Scientist: The target is a GNAT family acetyltransferase from Bacillota, possibly just one domain of it: MRYKPKDHILKNGAVCRLRSPLPADAAAILHLMKVTSGETDFMARYSDEITMPPQREEKFLETTLNSPTDLMICAVVDGTIVANAGLSPIAQRERYRHRAAFGISIRKEYWGLGIGSLLLSAIITCAREMDLEMIELEVVCENERAIALYKKYGFRIYGSRPHSFKYRDGSYADEYLMLLTL

The starting binder is this minibinder: MDIEALPLDEQIRLLARRYMLGIPLDAAFHRAWSALEAAFAAGELTPEGQENFKDGQRAYFRSHFGQLPRRLD

Structure prediction before any mutation:
Amino acid sequence: MRYKPKDHILKNGAVCRLRSPLPADAAAILHLMKVTSGETDFMARYSDEITMPPQREEKFLETTLNSPTDLMICAVVDGTIVANAGLSPIAQRERYRHRAAFGISIRKEYWGLGIGSLLLSAIITCAREMDLEMIELEVVCENERAIALYKKYGFRIYGSRPHSFKYRDGSYADEYLMLLTL
Amino acid sequence: MDIEALPLDEQIRLLARRYMLGIPLDAAFHRAWSALEAAFAAGELTPEGQENFKDGQRAYFRSHFGQLPRRLD
Repeated sequence: MRYKPKDHILKNGAVCRLRSPLPADAAAILHLMKVTSGETDFMARYSDEITMPPQREEKFLETTLNSPTDLMICAVVDGTIVANAGLSPIAQRERYRHRAAFGISIRKEYWGLGIGSLLLSAIITCAREMDLEMIELEVVCENERAIALYKKYGFRIYGSRPHSFKYRDGSYADEYLMLLTL
Repeated sequence: MDIEALPLDEQIRLLARRYMLGIPLDAAFHRAWSALEAAFAAGELTPEGQENFKDGQRAYFRSHFGQLPRRLD
């Protein structure tokens, strides 16, 4: 799906454009994934696990733009992709068609500017237009900033996944399972 | 094991499970996945192979946001 581009003014006065990433954005999206995976312990992969060739990402972004069910919205500030959010079906089965999963990543430098709220608000609006009944997500329990954002938009914790991440040092992180009823 | 030497449906099953389990991906994995994309587009996969490929694509999408793949039941 393609999100119609929309400009917003951030708390710092900068212009933030929300739009769907294009095939030409593949290198920038891969770079965003590497940066955000290295900035926190809240992402499932380490930066060195992000090994996809740009050509594969290009085809994936094209497929996503042409999908009737899959949506990505990135945030662009000063010509740079600084965040990405997505909404995708739980599965391609009739019994699941009312449910979708949400995900978001934002470069740490751009936290606290309201980008997360803009992206989540845009995704929720699109989800209602698609006649979805629920949005689901998973979040590391220690990610207090993300949990506060999700609760602000009406997400509720309905469960947890103990030891969801195992880090290279042998430590663990639990995840919350959160749900928004639309 | 040489994933590219396996039958296509076996390759899809193993690759989709690696995505779903969050196992690190190397260059051989990406080559094998590109070949499976071509086979999917050509209608060369079994019905089970098509479903395993779709599961891998969903895991790829979600990986952009630091989410773990769904647990396989």

Colleague: All structures here are computed, and every change in binding reflects how a prediction rates the interface, not a measurement.

Scientist: Taking the starting binder as the reference, could Phe61Arg with Leu68Pro boost its affinity?

Colleague: No, the pair likely reduces binding. In the reference, the binder's Phe61 sits among the target's Phe60, Leu71, Met72 and Leu87, while its Leu68 rests against the target's Ala44 and Phe165. The variant has no reliable docked structure. A charge in that greasy pocket is a plausible cause, though the substitutions can't be separated here.

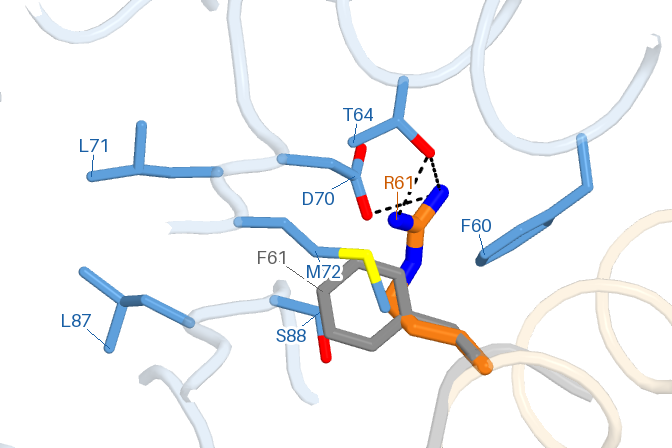
Phe61Arg by the target's Phe60, Leu71 and Met72, with the old side chain gray, the new one orange and target residues blue. Throughout, dashed lines are the polar contacts of just the one model drawn; a bond that most other predictions lack is treated as absent in the text.

Scientist: Do Trp33Phe, Gln67Leu and Leu68Pro push affinity up or down?

Colleague: Up, by prediction, so this design becomes the reference. The binder's Phe33 still meets the target's Arg56, and Pro68 keeps the leucine's partners. Leu67 gives up a hydrogen bond to the backbone of the target's Phe102 and only grazes the surface. The binder also shifts, letting its Glu37 form salt bridges with the target's Arg56 and Lys59. That may account for the gain, but no single substitution can take the credit.

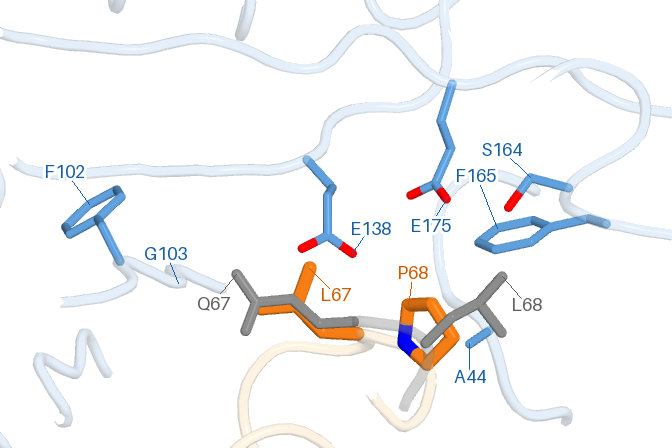
Leu68Pro and Gln67Leu near the target's Ala44, Phe102 and Phe165.

Scientist: After Pro24Asp, Phe40Glu and Phe61Arg, how well does it bind?

Colleague: Probably less well than the reference. The binder's Pro24 had touched the target's Thr51, Phe40 had no lasting partner, and Phe61 filled its pocket. The new complex is too uncertain to read, so the contacts can't assign blame, although arginine at 61 is again suspect.

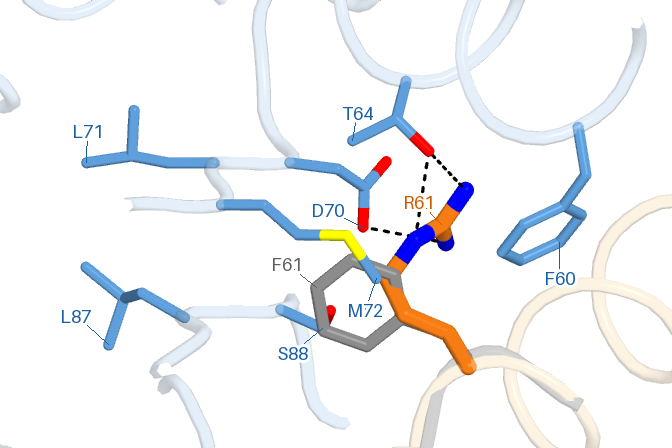
Phe61Arg beside the target's Phe60, Met72 and Leu87.

Scientist: Do Ser34Asp, Lys54Gln and Gln57Phe improve binding, or are they a liability?

Colleague: They improve predicted binding and join the reference. All lie on the binder's helices. Asp34 turns a hydrogen bond with the target's Arg56 into a salt bridge, and Gln54 settles against the target's Gln92, which the lysine only brushed. Phe57 lies on the target's Phe60, Thr63 and Asp70, where glutamine hardly reached. Charge pairing and extra buried surface could both contribute.

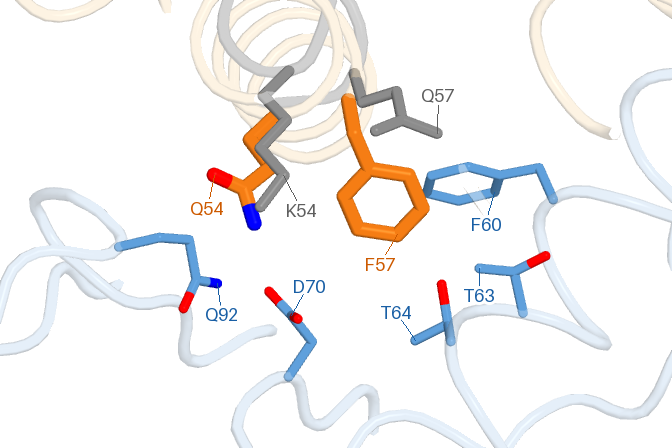
Gln57Phe and Lys54Gln with the target's Phe60, Thr63 and Gln92.

Scientist: Judge the design with Phe57Tyr, Phe65Trp and Asp73Thr: does binding drop?

Colleague: Yes, it is predicted to drop. The binder's Tyr57 loses the target's Asp70, and position 73 stays unengaged. Trp65 keeps the phenylalanine's place on the target's strands, around Gly86 and Gly103, and adds a hydrogen bond to the backbone of Asn84. However, the binder's Arg62 trades its salt bridge with the target's Glu138 for backbone bonds, and its His64 and Pro68 lose contacts too. The larger ring may be displacing its neighbours.

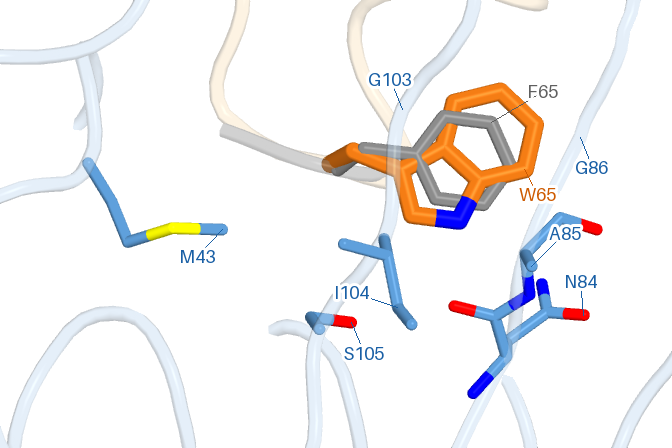
Phe65Trp against the target's Asn84, Gly86 and Gly103.

Scientist: Could Phe61Arg by itself strengthen binding?

Colleague: No, it likely weakens it. The arginine forms a salt bridge with the target's Asp70 and still touches Phe60, but abandons Leu71, Met72, Leu87 and the rest of the pocket. With the substitution isolated, I infer that a salt bridge doesn't repay the lost hydrophobic packing.

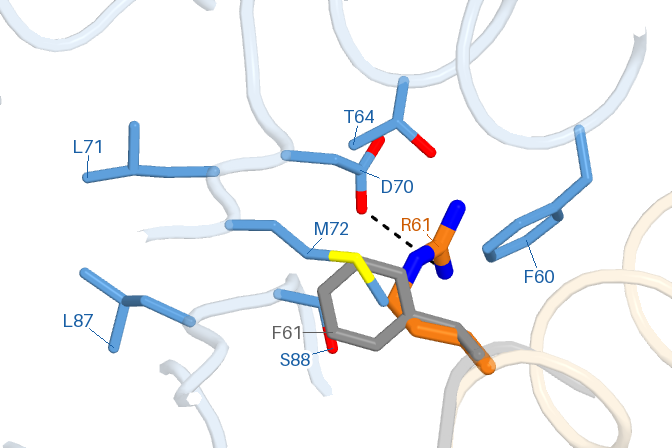
Phe61Arg with the target's Phe60, Asp70 and Met72.

Scientist: Which way does Phe65Leu move affinity?

Colleague: Down, in the prediction. Leucine still reaches the target's Gly86 and Gly103, but no longer Met72, Asn84, Ala85 or Ile104. The binder's Arg70 also loses its salt bridge with the target's Glu136. Glycines leave a flat floor on a sheet, which a phenyl ring seems to cover better than a short, branched chain.

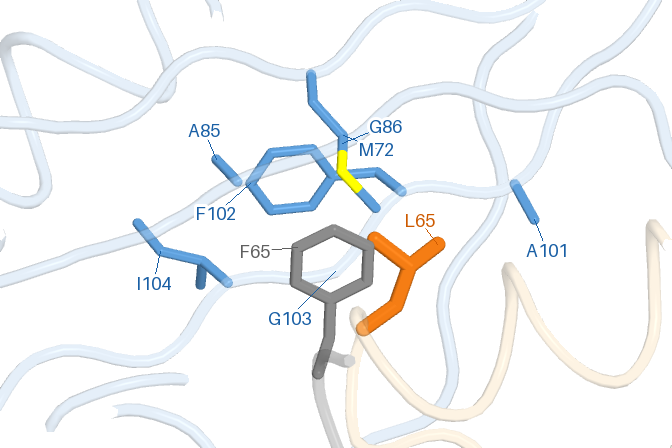
Phe65Leu over the target's Gly86 and Gly103.

Scientist: With His64Arg and Leu72Met, how well does the binder hold?

Colleague: Probably less well than before. Met72, in the binder's tail, gains a closer fit to the target's Ile90 and Tyr96. Arg64 stays against the target's Met33, Phe60 and Met72 and pairs with Glu57, but loses the backbone hydrogen bond to Ser105. The binder's Tyr60 also slips off the target's Glu57. Compact histidine may suit this partly hydrophobic site better, though the methionine could share the blame.

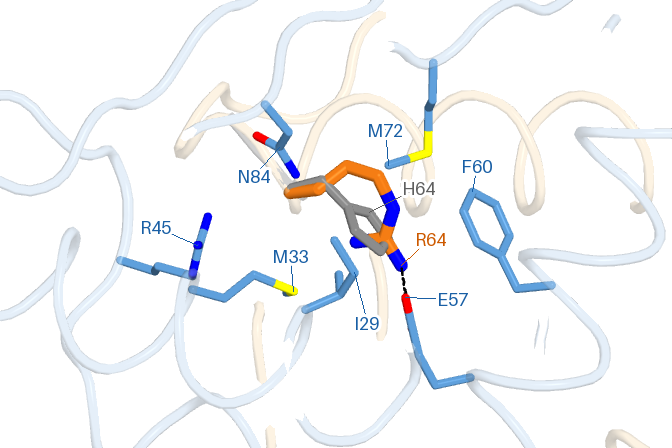
His64Arg among the target's Met33, Glu57 and Phe60.

Scientist: Are His30Tyr, Arg58Ile and Gly66Asp an improvement or a liability?

Colleague: A liability, as modelled. The binder's Tyr30 spreads onto the target's Thr51 and Met52 but gives up hydrogen bonds to Arg56. Ile58 can't make the arginine's bond to the backbone of the target's Ile90. Asp66 touches the target's Met43, while the glycine's backbone bond with Ala44 disappears. The added contacts apparently don't make up for the lost hydrogen bonds.

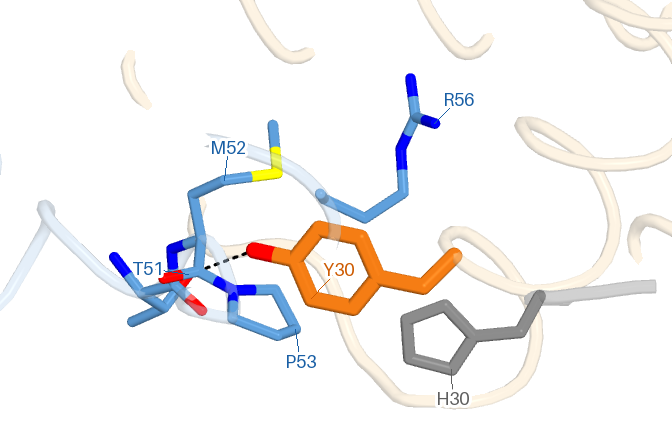
His30Tyr near the target's Thr51, Met52 and Arg56.

Scientist: Consider Phe57Ile with His64Ser: does binding fall?

Colleague: Yes, the predicted fall is steep. The binder's Ile57 only skims the target's Phe60. Ser64 keeps just the target's Met33, losing Phe60, Met72 and the hydrogen bonds to Glu57 and Ser105. Both side chains shrink, which probably leaves gaps around the target's Phe60.

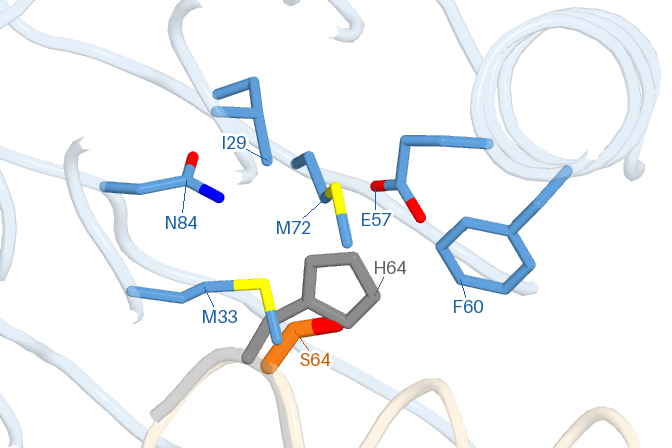
His64Ser with the target's Met33, Glu57 and Phe60.

Scientist: Could Tyr19Arg, Asp34Tyr and Phe65Trp raise affinity?

Colleague: No, they likely lower it greatly, and no trustworthy placement emerges. In the reference, the binder's Tyr19 leans on the target's Met52, Asp34 pairs with the target's Arg56, and Phe65 covers the strands. Removing that charge pair or crowding the strands could hurt, but there are no new contacts to check.

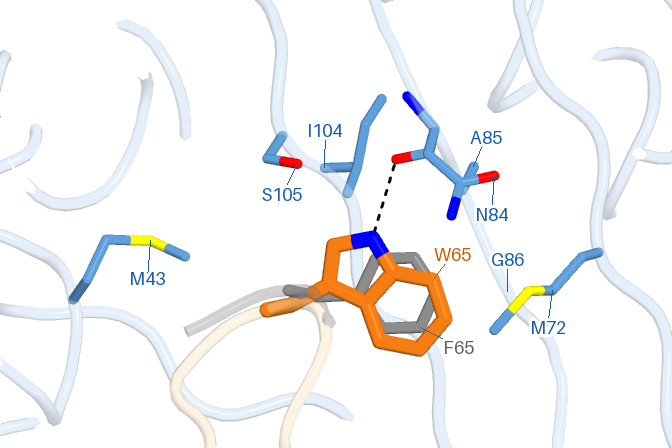
Phe65Trp by the target's Asn84, Gly86 and Ile104.

Scientist: Would Phe61Met and Gly66Leu send affinity up or down?

Colleague: Far down, the prediction says. The binder's Met61 is hydrophobic, yet misses the target's Leu71, Leu87 and Ser88. Leu66 makes only glancing contacts and loses the backbone bond to the target's Ala44, which the binder's Pro68 also leaves. The pocket may need a ring, and the loop may need glycine's freedom to bend.

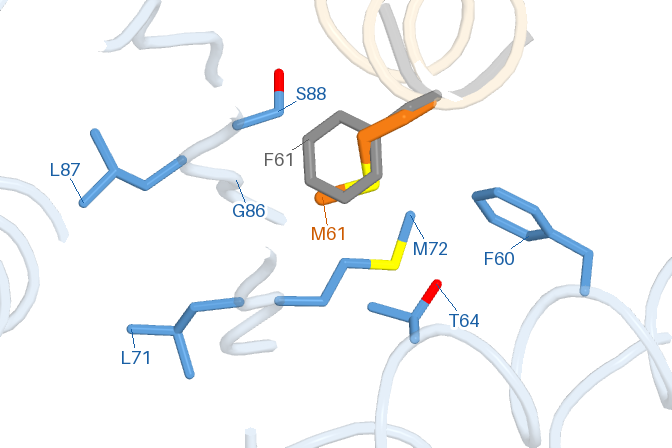
Phe61Met among the target's Phe60, Met72 and Leu87.

Scientist: After Asp34Asn, Phe61Leu and Gly66Ser, how does it bind?

Colleague: Probably much less well. The docking is too doubtful to show new contacts. These substitutions look mild, but together they remove the charge facing the target's Arg56, the ring in the pocket and the glycine bonded to the target's Ala44. Their individual costs are unknown.

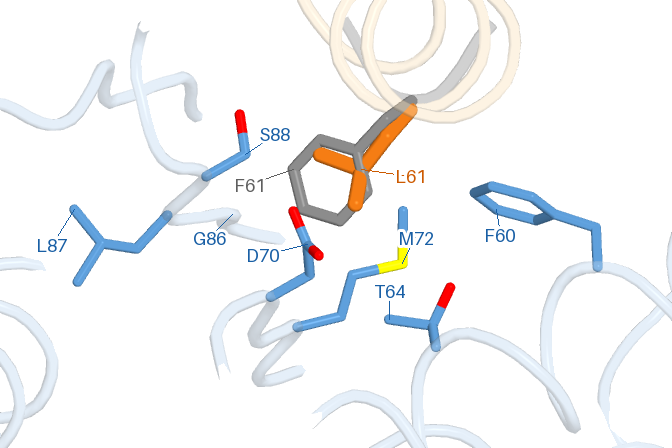
Phe61Leu near the target's Phe60, Met72 and Leu87.

Scientist: Do Asp2Asn and Tyr19Val help binding or hinder it?

Colleague: They help greatly in the prediction, and this is the new reference. The binder's position 2 has no consistent partner either way. Val19, on its first helix, keeps the contact with the target's Met52 and adds a backbone hydrogen bond to Arg45, which the binder's Ser63 now touches too. A smaller side chain may let that target loop come closer, though these modest changes don't fully explain so large a gain.

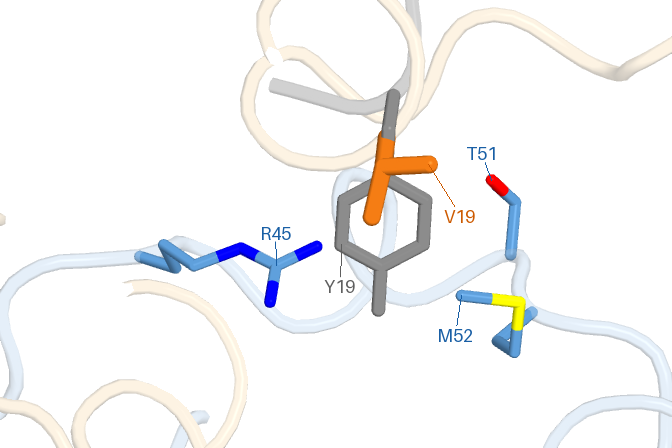
Tyr19Val beside the target's Arg45, Thr51 and Met52.

Scientist: Judge Glu4Asp with Phe61Arg: does binding drop?

Colleague: Yes, the modelled binding drops sharply. The binder's position 4 stays clear of the target. Arg61 bonds to the target's Thr64 and Asp70 but again vacates the hydrophobic pocket, and the binder's Val19 and Gly22 let go of the target's Met52 and Thr51. Since Phe61Arg also hurt alone, it is the likelier cause.

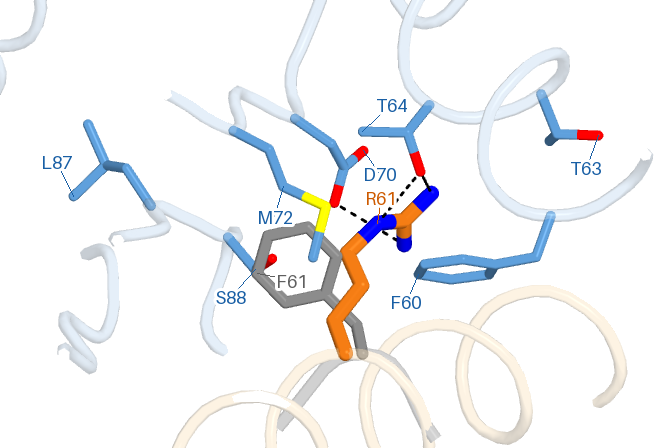
Phe61Arg with the target's Phe60, Thr64 and Asp70.

Scientist: Could Pro24Asp alone boost affinity?

Colleague: Yes, it likely does, and it is kept. The effect looks indirect: the proline only brushed the target's Thr51, and the aspartate has no stable partner. Instead, the binder's Asp26 gains a salt bridge with the target's Arg45 and hydrogen bonds to the backbone of Thr51 and Met52, while some contacts from the binder's Val19, Gly22 and Ser63 go. Removing proline may let the loop rearrange.

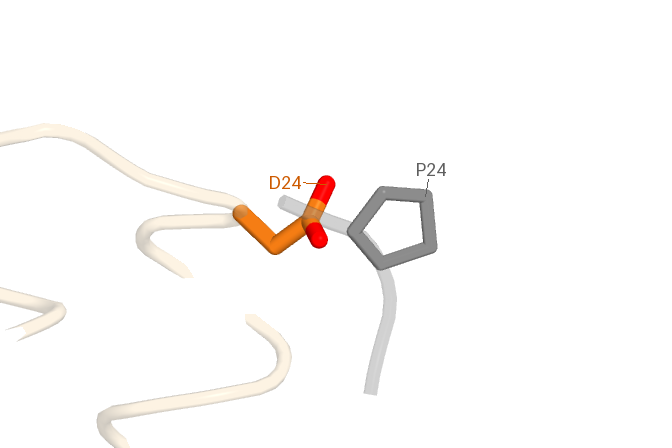
Pro24Asp, with the old binder laid onto the new pose and no target residue close enough to draw.

Scientist: Which design is best overall?

Colleague: That one, with a confidently modelled interface and far better predicted binding than the start. It carries Asp2Asn, Tyr19Val, Pro24Asp, Trp33Phe, Ser34Asp, Lys54Gln, Gln57Phe, Gln67Leu and Leu68Pro: MNIEALPLDEQIRLLARRVMLGIDLDAAFHRAFDALEAAFAAGELTPEGQENFQDGFRAYFRSHFGLPPRRLD

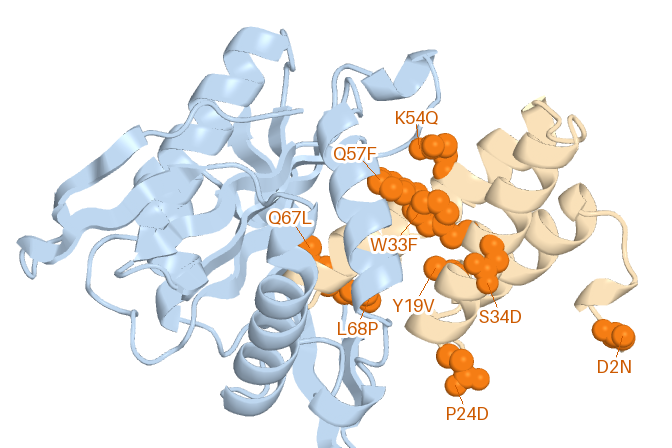
The final complex, with the target pale blue, the binder pale orange and side chains that differ from the start as orange spheres.

Scientist: What does this target want from a binder?

Colleague: The predictions favor a cluster of rings on the binder's third helix. Phe61 fills the pocket by the target's Met72 and Leu87, and Phe65 covers the target's Gly86 and Gly103. The binder's Phe57, Tyr60 and His64 surround the target's Phe60, with the last two hydrogen bonding to the target's Glu57. Just beyond, they favor glycine at binder position 66, bonded to the target's Ala44.

Around that core, they favor complementary charges: the binder's Asp26, Asp34 and Glu37 face the target's Arg45, Arg56 and Lys59, while its Arg62 and Arg70 meet the target's acidic patch at Glu136 and Glu138. Valine at binder position 19 and aspartate at 24 also accompany better predictions.

The clearest things to avoid are arginine at 61 and leucine at 65, each predicted to weaken binding on its own. Tryptophan at 65, smaller residues at 61 and any replacement of His64 or Gly66 also look unfavorable, though that evidence comes only from combined substitutions.